Q: A tyrosine sits in a loop of the target, in a stretch rich in acidic residues and close to a strand near the chain's end. The protein is a DUF3127 domain-containing protein from Lachnospiraceae, possibly just one domain of it, and the binder is a nanobody.

Target: MEIVGKNYTTKKNGERVSTLQVLQPYEEYYNSADGSRGCVGMRTEAIYVGSYDISDLEIGMEIEIYYDKAVSTAKGTFQTVKKIIVL

Starting nanobody: EVQLLESGGGLVQPGGSLRLSCAASGRTSILLMMGWFRQAPGKGREFVATIRIRDGTTYYGDSVKGRFTISRDNSKNTAYLQMNSLRAEDTAVYYCAARNIADFDPDDPDLYAYWGQGTQVTVSS

Backbone model:
Amino acid sequence: MEIVGKNYTTKKNGERVSTLQVLQPYEEYYNSADGSRGCVGMRTEAIYVGSYDISDLEIGMEIEIYYDKAVSTAKGTFQTVKKIIVL
Amino acid sequence: EVQLLESGGGLVQPGGSLRLSCAASGRTSILLMMGWFRQAPGKGREFVATIRIRDGTTYYGDSVKGRFTISRDNSKNTAYLQMNSLRAEDTAVYYCAARNIADFDPDDPDLYAYWGQGTQVTVSS
């Protein structure tokens, strides 16, 4: 996935948390079987990376993200970033 | 792909100096850090030094701090390790290493995906 944006906010405790904006392909289900719905190009996805240090990641880098085991809660499934590799 | 080419090893007397070089070629734009590990016979790899490519921040192993200096020439994709005040315990094969992983642990060899062939440094009277 290609990085097209990154943003951060600083919590009151001084902790910085970050989000990456990445390009992703459209999945096949975006195209309807009868051709009434379709897609062209790429979609964007916002990936919350929390306090993971992304200072070395720049716009235009191709990356791969690995997650720790997912944790299911009443509010949904949450995953912590384990590592980010530049490709 | 990334290739690392090392040079500068050899035989030196205690108290002497050597300068190691590591030239990166290929897809060097993916690299985030470059550095050295060393391995003496019968021992595991020991972290020596690394430099962050983006801003030049340096990290050193405790055993070499104050004696070794890592630097980088961005125009040549080349890192240098200046080794001063050499001791017998610095005798090892020195491996240049580079990584493409964004992580805050500079000294973990498992985070380095690219390795040079190694160069022998021998400190002996």

How are mutations compared?

A: Each round is set against the incumbent, the best design so far. Structures and binding outcomes alike are computed rather than measured. Numbering runs sequentially along each chain, without an antibody scheme.

Q: If N100W were made in CDR3, would you call the result a stronger or weaker binder?

A: Weaker, by prediction. Neither the starting nanobody nor the mutant settles into a reliable pose, so contacts cannot explain the loss.

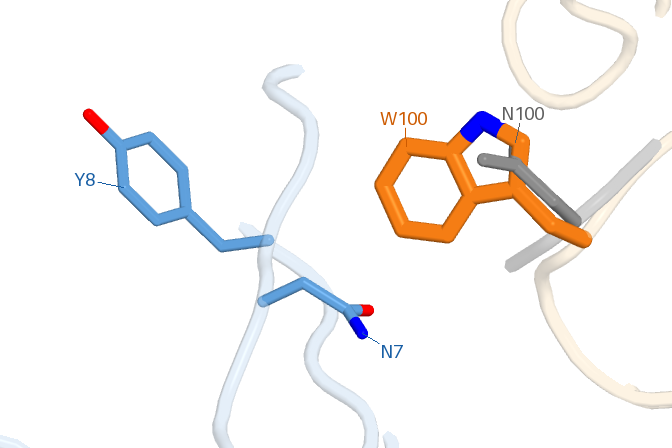
N100W near target N7 and Y8, with the old binder laid onto the new pose, the old side chain gray, the new one orange and target residues blue. The close-ups each come from a single predicted structure, whose polar contacts are dashed; the text goes by what most predictions agree on, which may be fewer bonds.

Q: Is the variant with L32K in CDR1 and R54L in CDR2 likely to gain or lose affinity?

A: It is predicted to lose affinity. One mutation adds a charge and the other removes one, but their effects cannot be separated, and the docking remains uncertain.

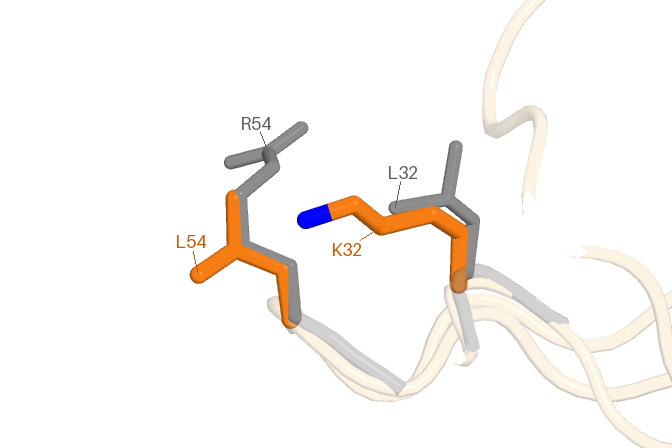
L32K and R54L, with the old binder laid onto the new pose and no target residue close enough to draw.

Q: Could R54Q alone weaken the interaction?

A: Yes, the prediction is that it does. Glutamine keeps the position polar while giving up the charge, though without a trustworthy pose no particular contact can be blamed.

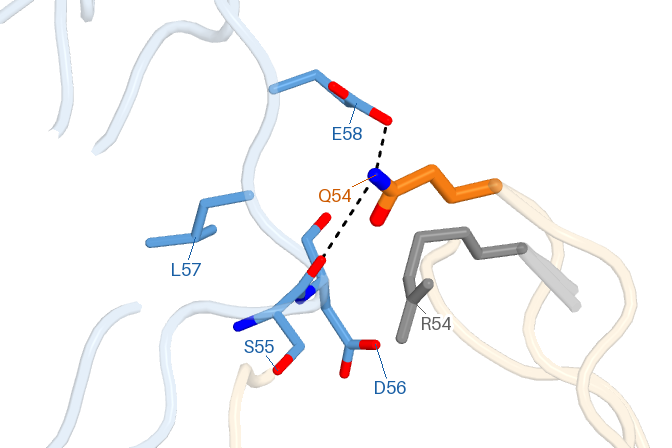
R54Q with target S55, D56, L57 and E58.

Q: How does binding shift, if at all, with L32F?

A: Predicted binding shifts downward. The larger, aromatic side chain leaves the nanobody's placement unresolved, and the starting design remains the incumbent.

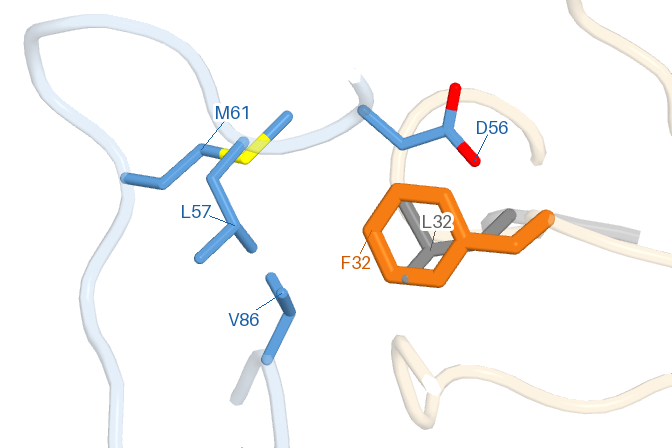
L32F with target D56, L57, M61 and V86.

Q: Would D103H in CDR3 make a stronger or weaker binder?

A: Much stronger, as predicted. A credible pose emerges, with binder H103 resting against the loop tyrosine, target Y52. Histidine offers a ring to that aromatic surface, and shedding a negative charge may also help near an acidic loop. D103H is carried forward.

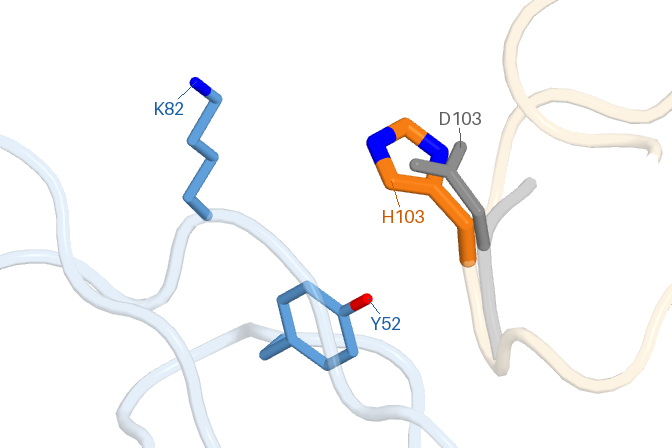
D103H with target Y52 and K82.

Q: Is I30F in CDR1 likely to gain or lose affinity?

A: Neither; predicted affinity holds about level. Binder I30 lies against target V86, and phenylalanine keeps that contact while reaching L87 too. The extra reach brings no clear benefit, so the incumbent keeps isoleucine.

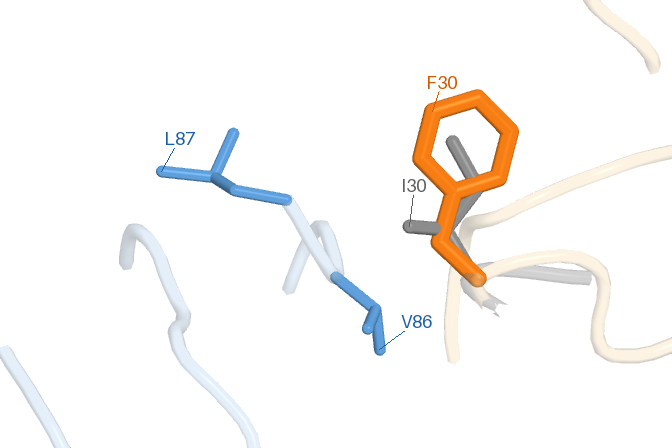
I30F with target V86 and L87.

Q: Could D55R in CDR2, together with A102L in CDR3, weaken the interaction?

A: Unlikely; the pair is predicted to strengthen it. Binder D55 has no lasting contact, whereas R55 leans on target S55. Binder A102 touches target L57 and makes backbone hydrogen bonds to Y52 and I84. Leucine retains the L57 contact and the I84 bond, and nestles among Y52, I54 and I84 as well.

Nearby, binder R52 trades its packing against target D56 for a salt bridge to D53 and a hydrogen bond to S55. Binder R54 loses its salt bridge to D56 and its bond to the S55 backbone, and now simply rests on D56. Better hydrophobic filling and better charge matching are both plausible, but neither mutation can claim the credit alone. Both join the incumbent.

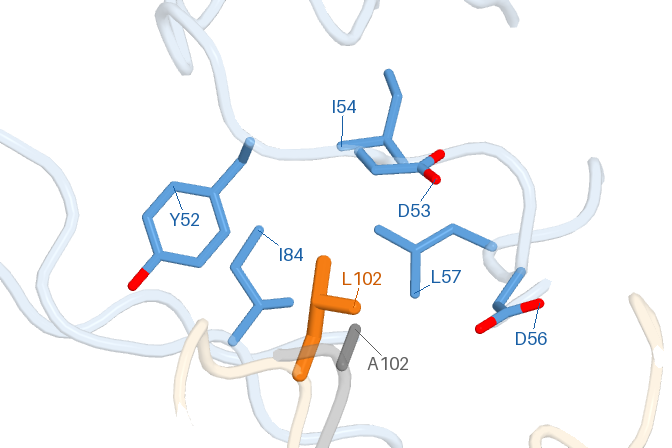
A102L with target Y52, D53, I54, D56, L57 and I84.

Q: How does binding shift with F104I in CDR3?

A: It hardly shifts in the prediction. Binder F104 sits against target Y52, which isoleucine only grazes. That suggests the phenyl ring is dispensable, but the incumbent stays as it is.

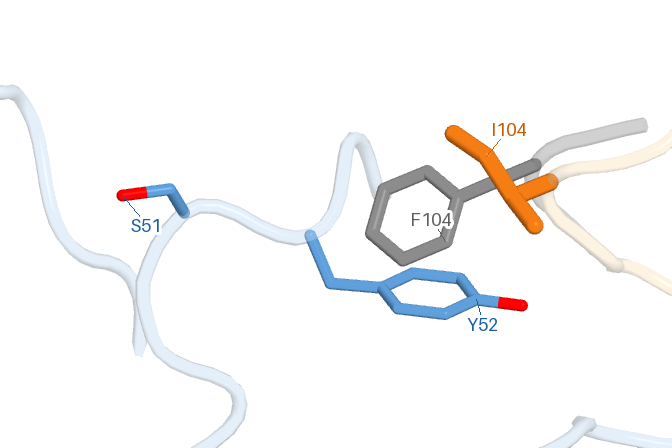
F104I with target S51 and Y52.

Q: And would you call F104P stronger or weaker?

A: Stronger, by prediction. Proline maintains the contact with target Y52, while binder R54 comes away from target D56. Proline often stacks well on aromatic rings and restricts the backbone, so it may steady CDR3 in a way phenylalanine and isoleucine do not. The contacts alone don't establish that. F104P is carried forward.

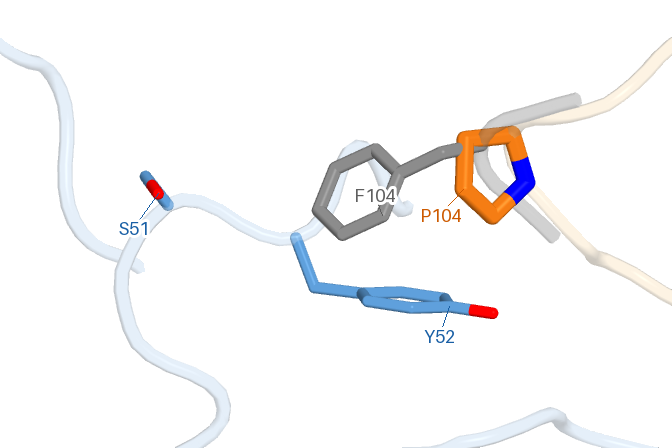
F104P with target S51 and Y52.

Q: Is R52Q in CDR2 likely to gain or lose affinity?

A: It is expected to lose affinity. In the incumbent, binder R52 forms salt bridges with target D53 and D56 and a hydrogen bond with S55. Glutamine manages only a hydrogen bond to D56. Binder R55 picks up D53 and a backbone bond to D56, and binder R54 returns to D56, but this apparently fails to replace a well-placed positive charge.

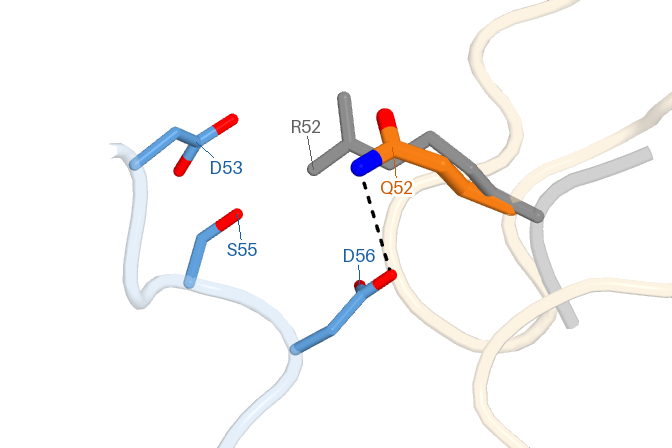
R52Q with target D53, S55 and D56.

Q: Could L102F weaken the interaction?

A: Yes, it is predicted to. Phenylalanine touches the same hydrophobic group as leucine, target Y52, I54, L57 and I84, and adds D53. The backbone bond to I84 survives, but the one to Y52, which L102 makes in this incumbent, is lost. The rigid ring may fit less comfortably despite touching more.

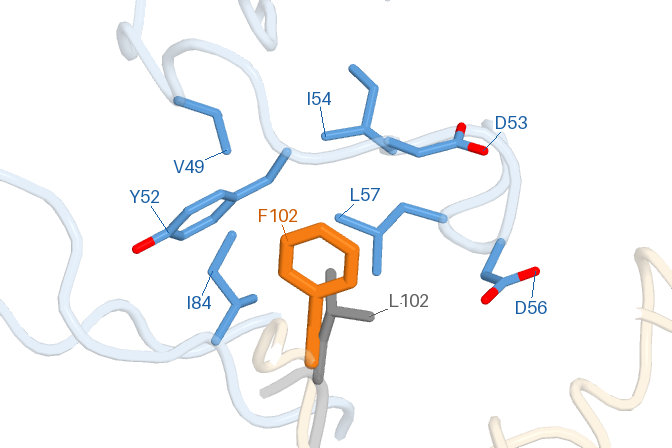
L102F with target V49, Y52, D53, I54, D56, L57 and I84.

Q: How does binding shift with N100L?

A: Predicted binding shifts sharply downward. Binder N100 pairs backbone to backbone with target V86, and its side chain also hydrogen-bonds to that residue's backbone. Leucine preserves the pairing and gains contact with target I85, but cannot make the side-chain bond. The exposed strand edge seems to need a polar partner, which tryptophan, an earlier loser here, would also struggle to position.

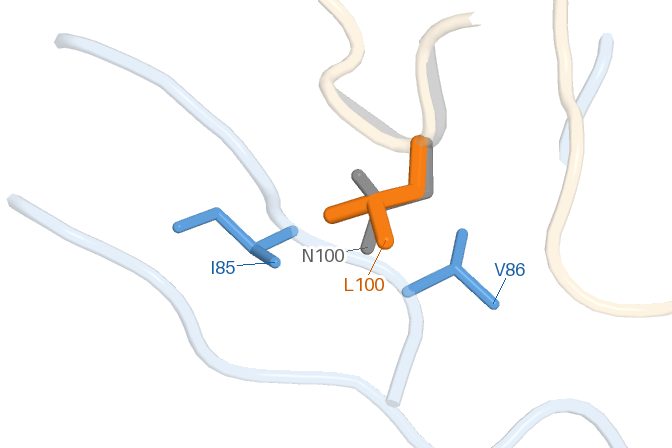
N100L with target I85 and V86.

Q: Would R54Y give a stronger or weaker binder?

A: Weaker, in the model. Binder R54 now lies along target E58 and forms a salt bridge with it. Tyrosine gives that up to rest on M61. The charge pair is probably worth more than this hydrophobic contact, which agrees with glutamine faring worse too.

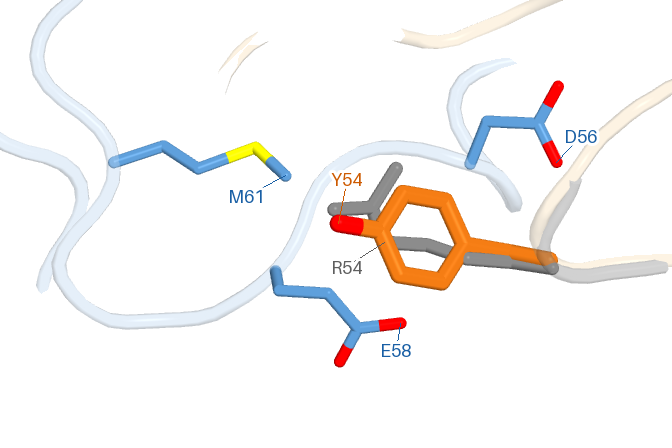
R54Y with target D56, E58 and M61.

Q: Is H103D, restoring the original residue, likely to gain or lose affinity?

A: The prediction is a loss. In this incumbent, histidine only brushes target Y52, K82 and K83, and aspartate does the same, forming no salt bridge with either lysine. The result agrees with the earlier preference for histidine, but these faint contacts don't explain it.

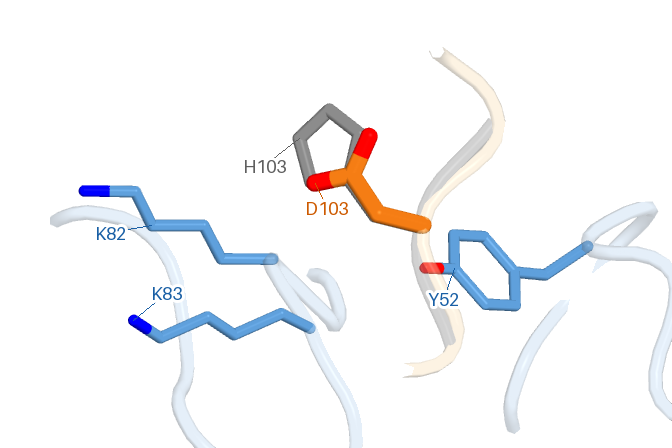
H103D with target Y52, K82 and K83.

Q: Could R52N weaken the interaction?

A: Yes, a weaker interaction is expected. Like glutamine, asparagine retains just a hydrogen bond to target D56. Binder R55 takes up a salt bridge with D56, while binder R54 lies less closely along E58. Both neutral amides fall short, suggesting that arginine's charge and reach matter here.

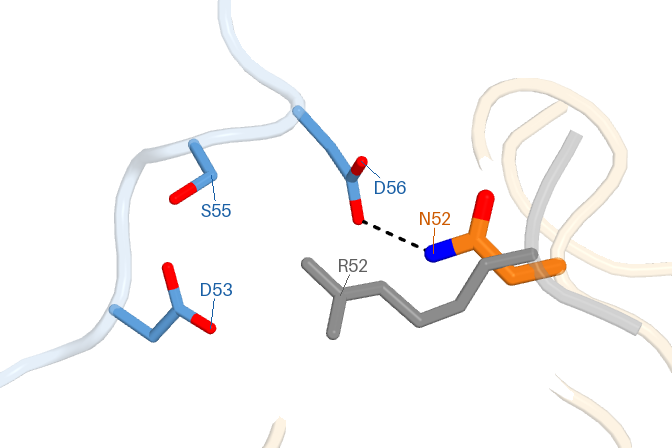
R52N with target D53, S55 and D56.

Q: How does binding shift with H103I?

A: Downward, as computed. Isoleucine replaces histidine's glancing contacts with a firmer one on target K83, but binder L102 loses touch with target I54. Disturbing that neighbor may be the cost. Since isoleucine is uncharged, avoiding aspartate's negative charge seems not to be the whole of histidine's advantage.

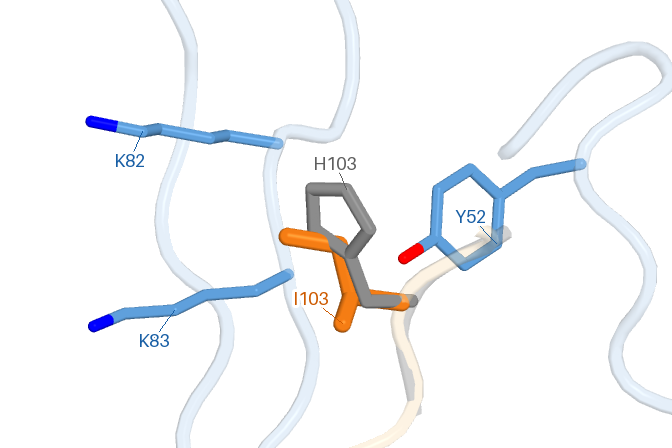
H103I with target Y52, K82 and K83.

Q: Would R27L in CDR1 make a stronger or weaker binder?

A: Far weaker, by prediction. Binder R27 hydrogen-bonds to the backbone of target L87, the last residue of the chain shown, whereas leucine finds no stable contact. New contacts from binder I30 to target M61 and binder R54 to target D56 do not compensate. The arginine probably secures this end of the interface.

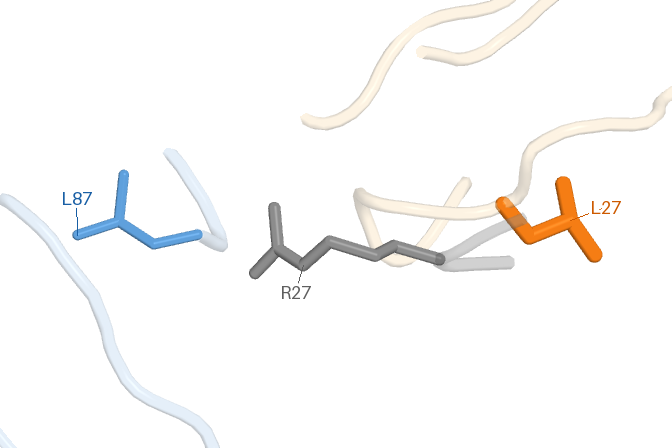
R27L with target L87.

Q: Which design comes out best overall?

A: The one carrying D55R, A102L, D103H and F104P. It is predicted to bind far better than the start, with an interface modelled at moderate confidence.

Final nanobody: EVQLLESGGGLVQPGGSLRLSCAASGRTSILLMMGWFRQAPGKGREFVATIRIRRGTTYYGDSVKGRFTISRDNSKNTAYLQMNSLRAEDTAVYYCAARNILHPDPDDPDLYAYWGQGTQVTVSS

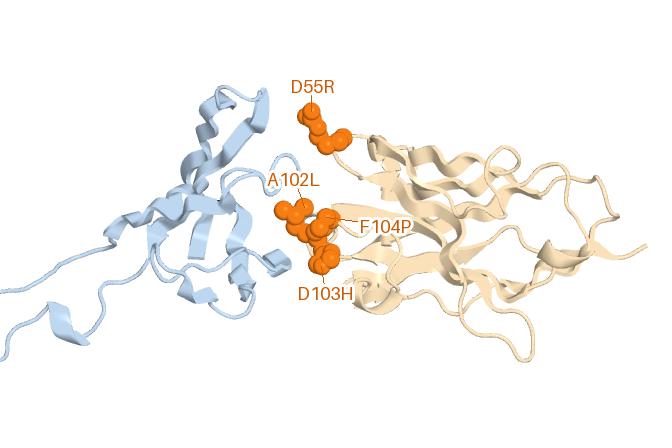
The whole final complex, with the target pale blue, the binder pale orange and side chains that differ from the start as orange spheres.

Q: What does this target want from a binder?

A: The predictions favor polar anchors along its final strand, a snug hydrophobic residue beside that strand, and positive charge facing its acidic loop.

Along the strand, binder N100 and L102 pair with the backbones of target V86 and I84, and binder R27 holds the backbone of L87. The side chains at 27 and 100 should be able to donate hydrogen bonds, since leucine at either brings a large predicted loss. Binder I30 and L32 cover target V86, and binder I101 rests on K83.

For the patch formed by target Y52, I54, L57 and I84, leucine at binder 102 is favored over phenylalanine. Beside it, histidine is preferred at 103, for reasons that remain unclear, and proline at 104 against the tyrosine.

Facing the acidic loop, the predictions favor arginine at binder 52 for target D53 and D56, and at binder 54 for E58. Binder R55 suits that setting too, though its contribution is never isolated. Avoid neutralizing R52 or R54, putting aspartate or isoleucine at 103, or adding bulk merely to touch more of the target.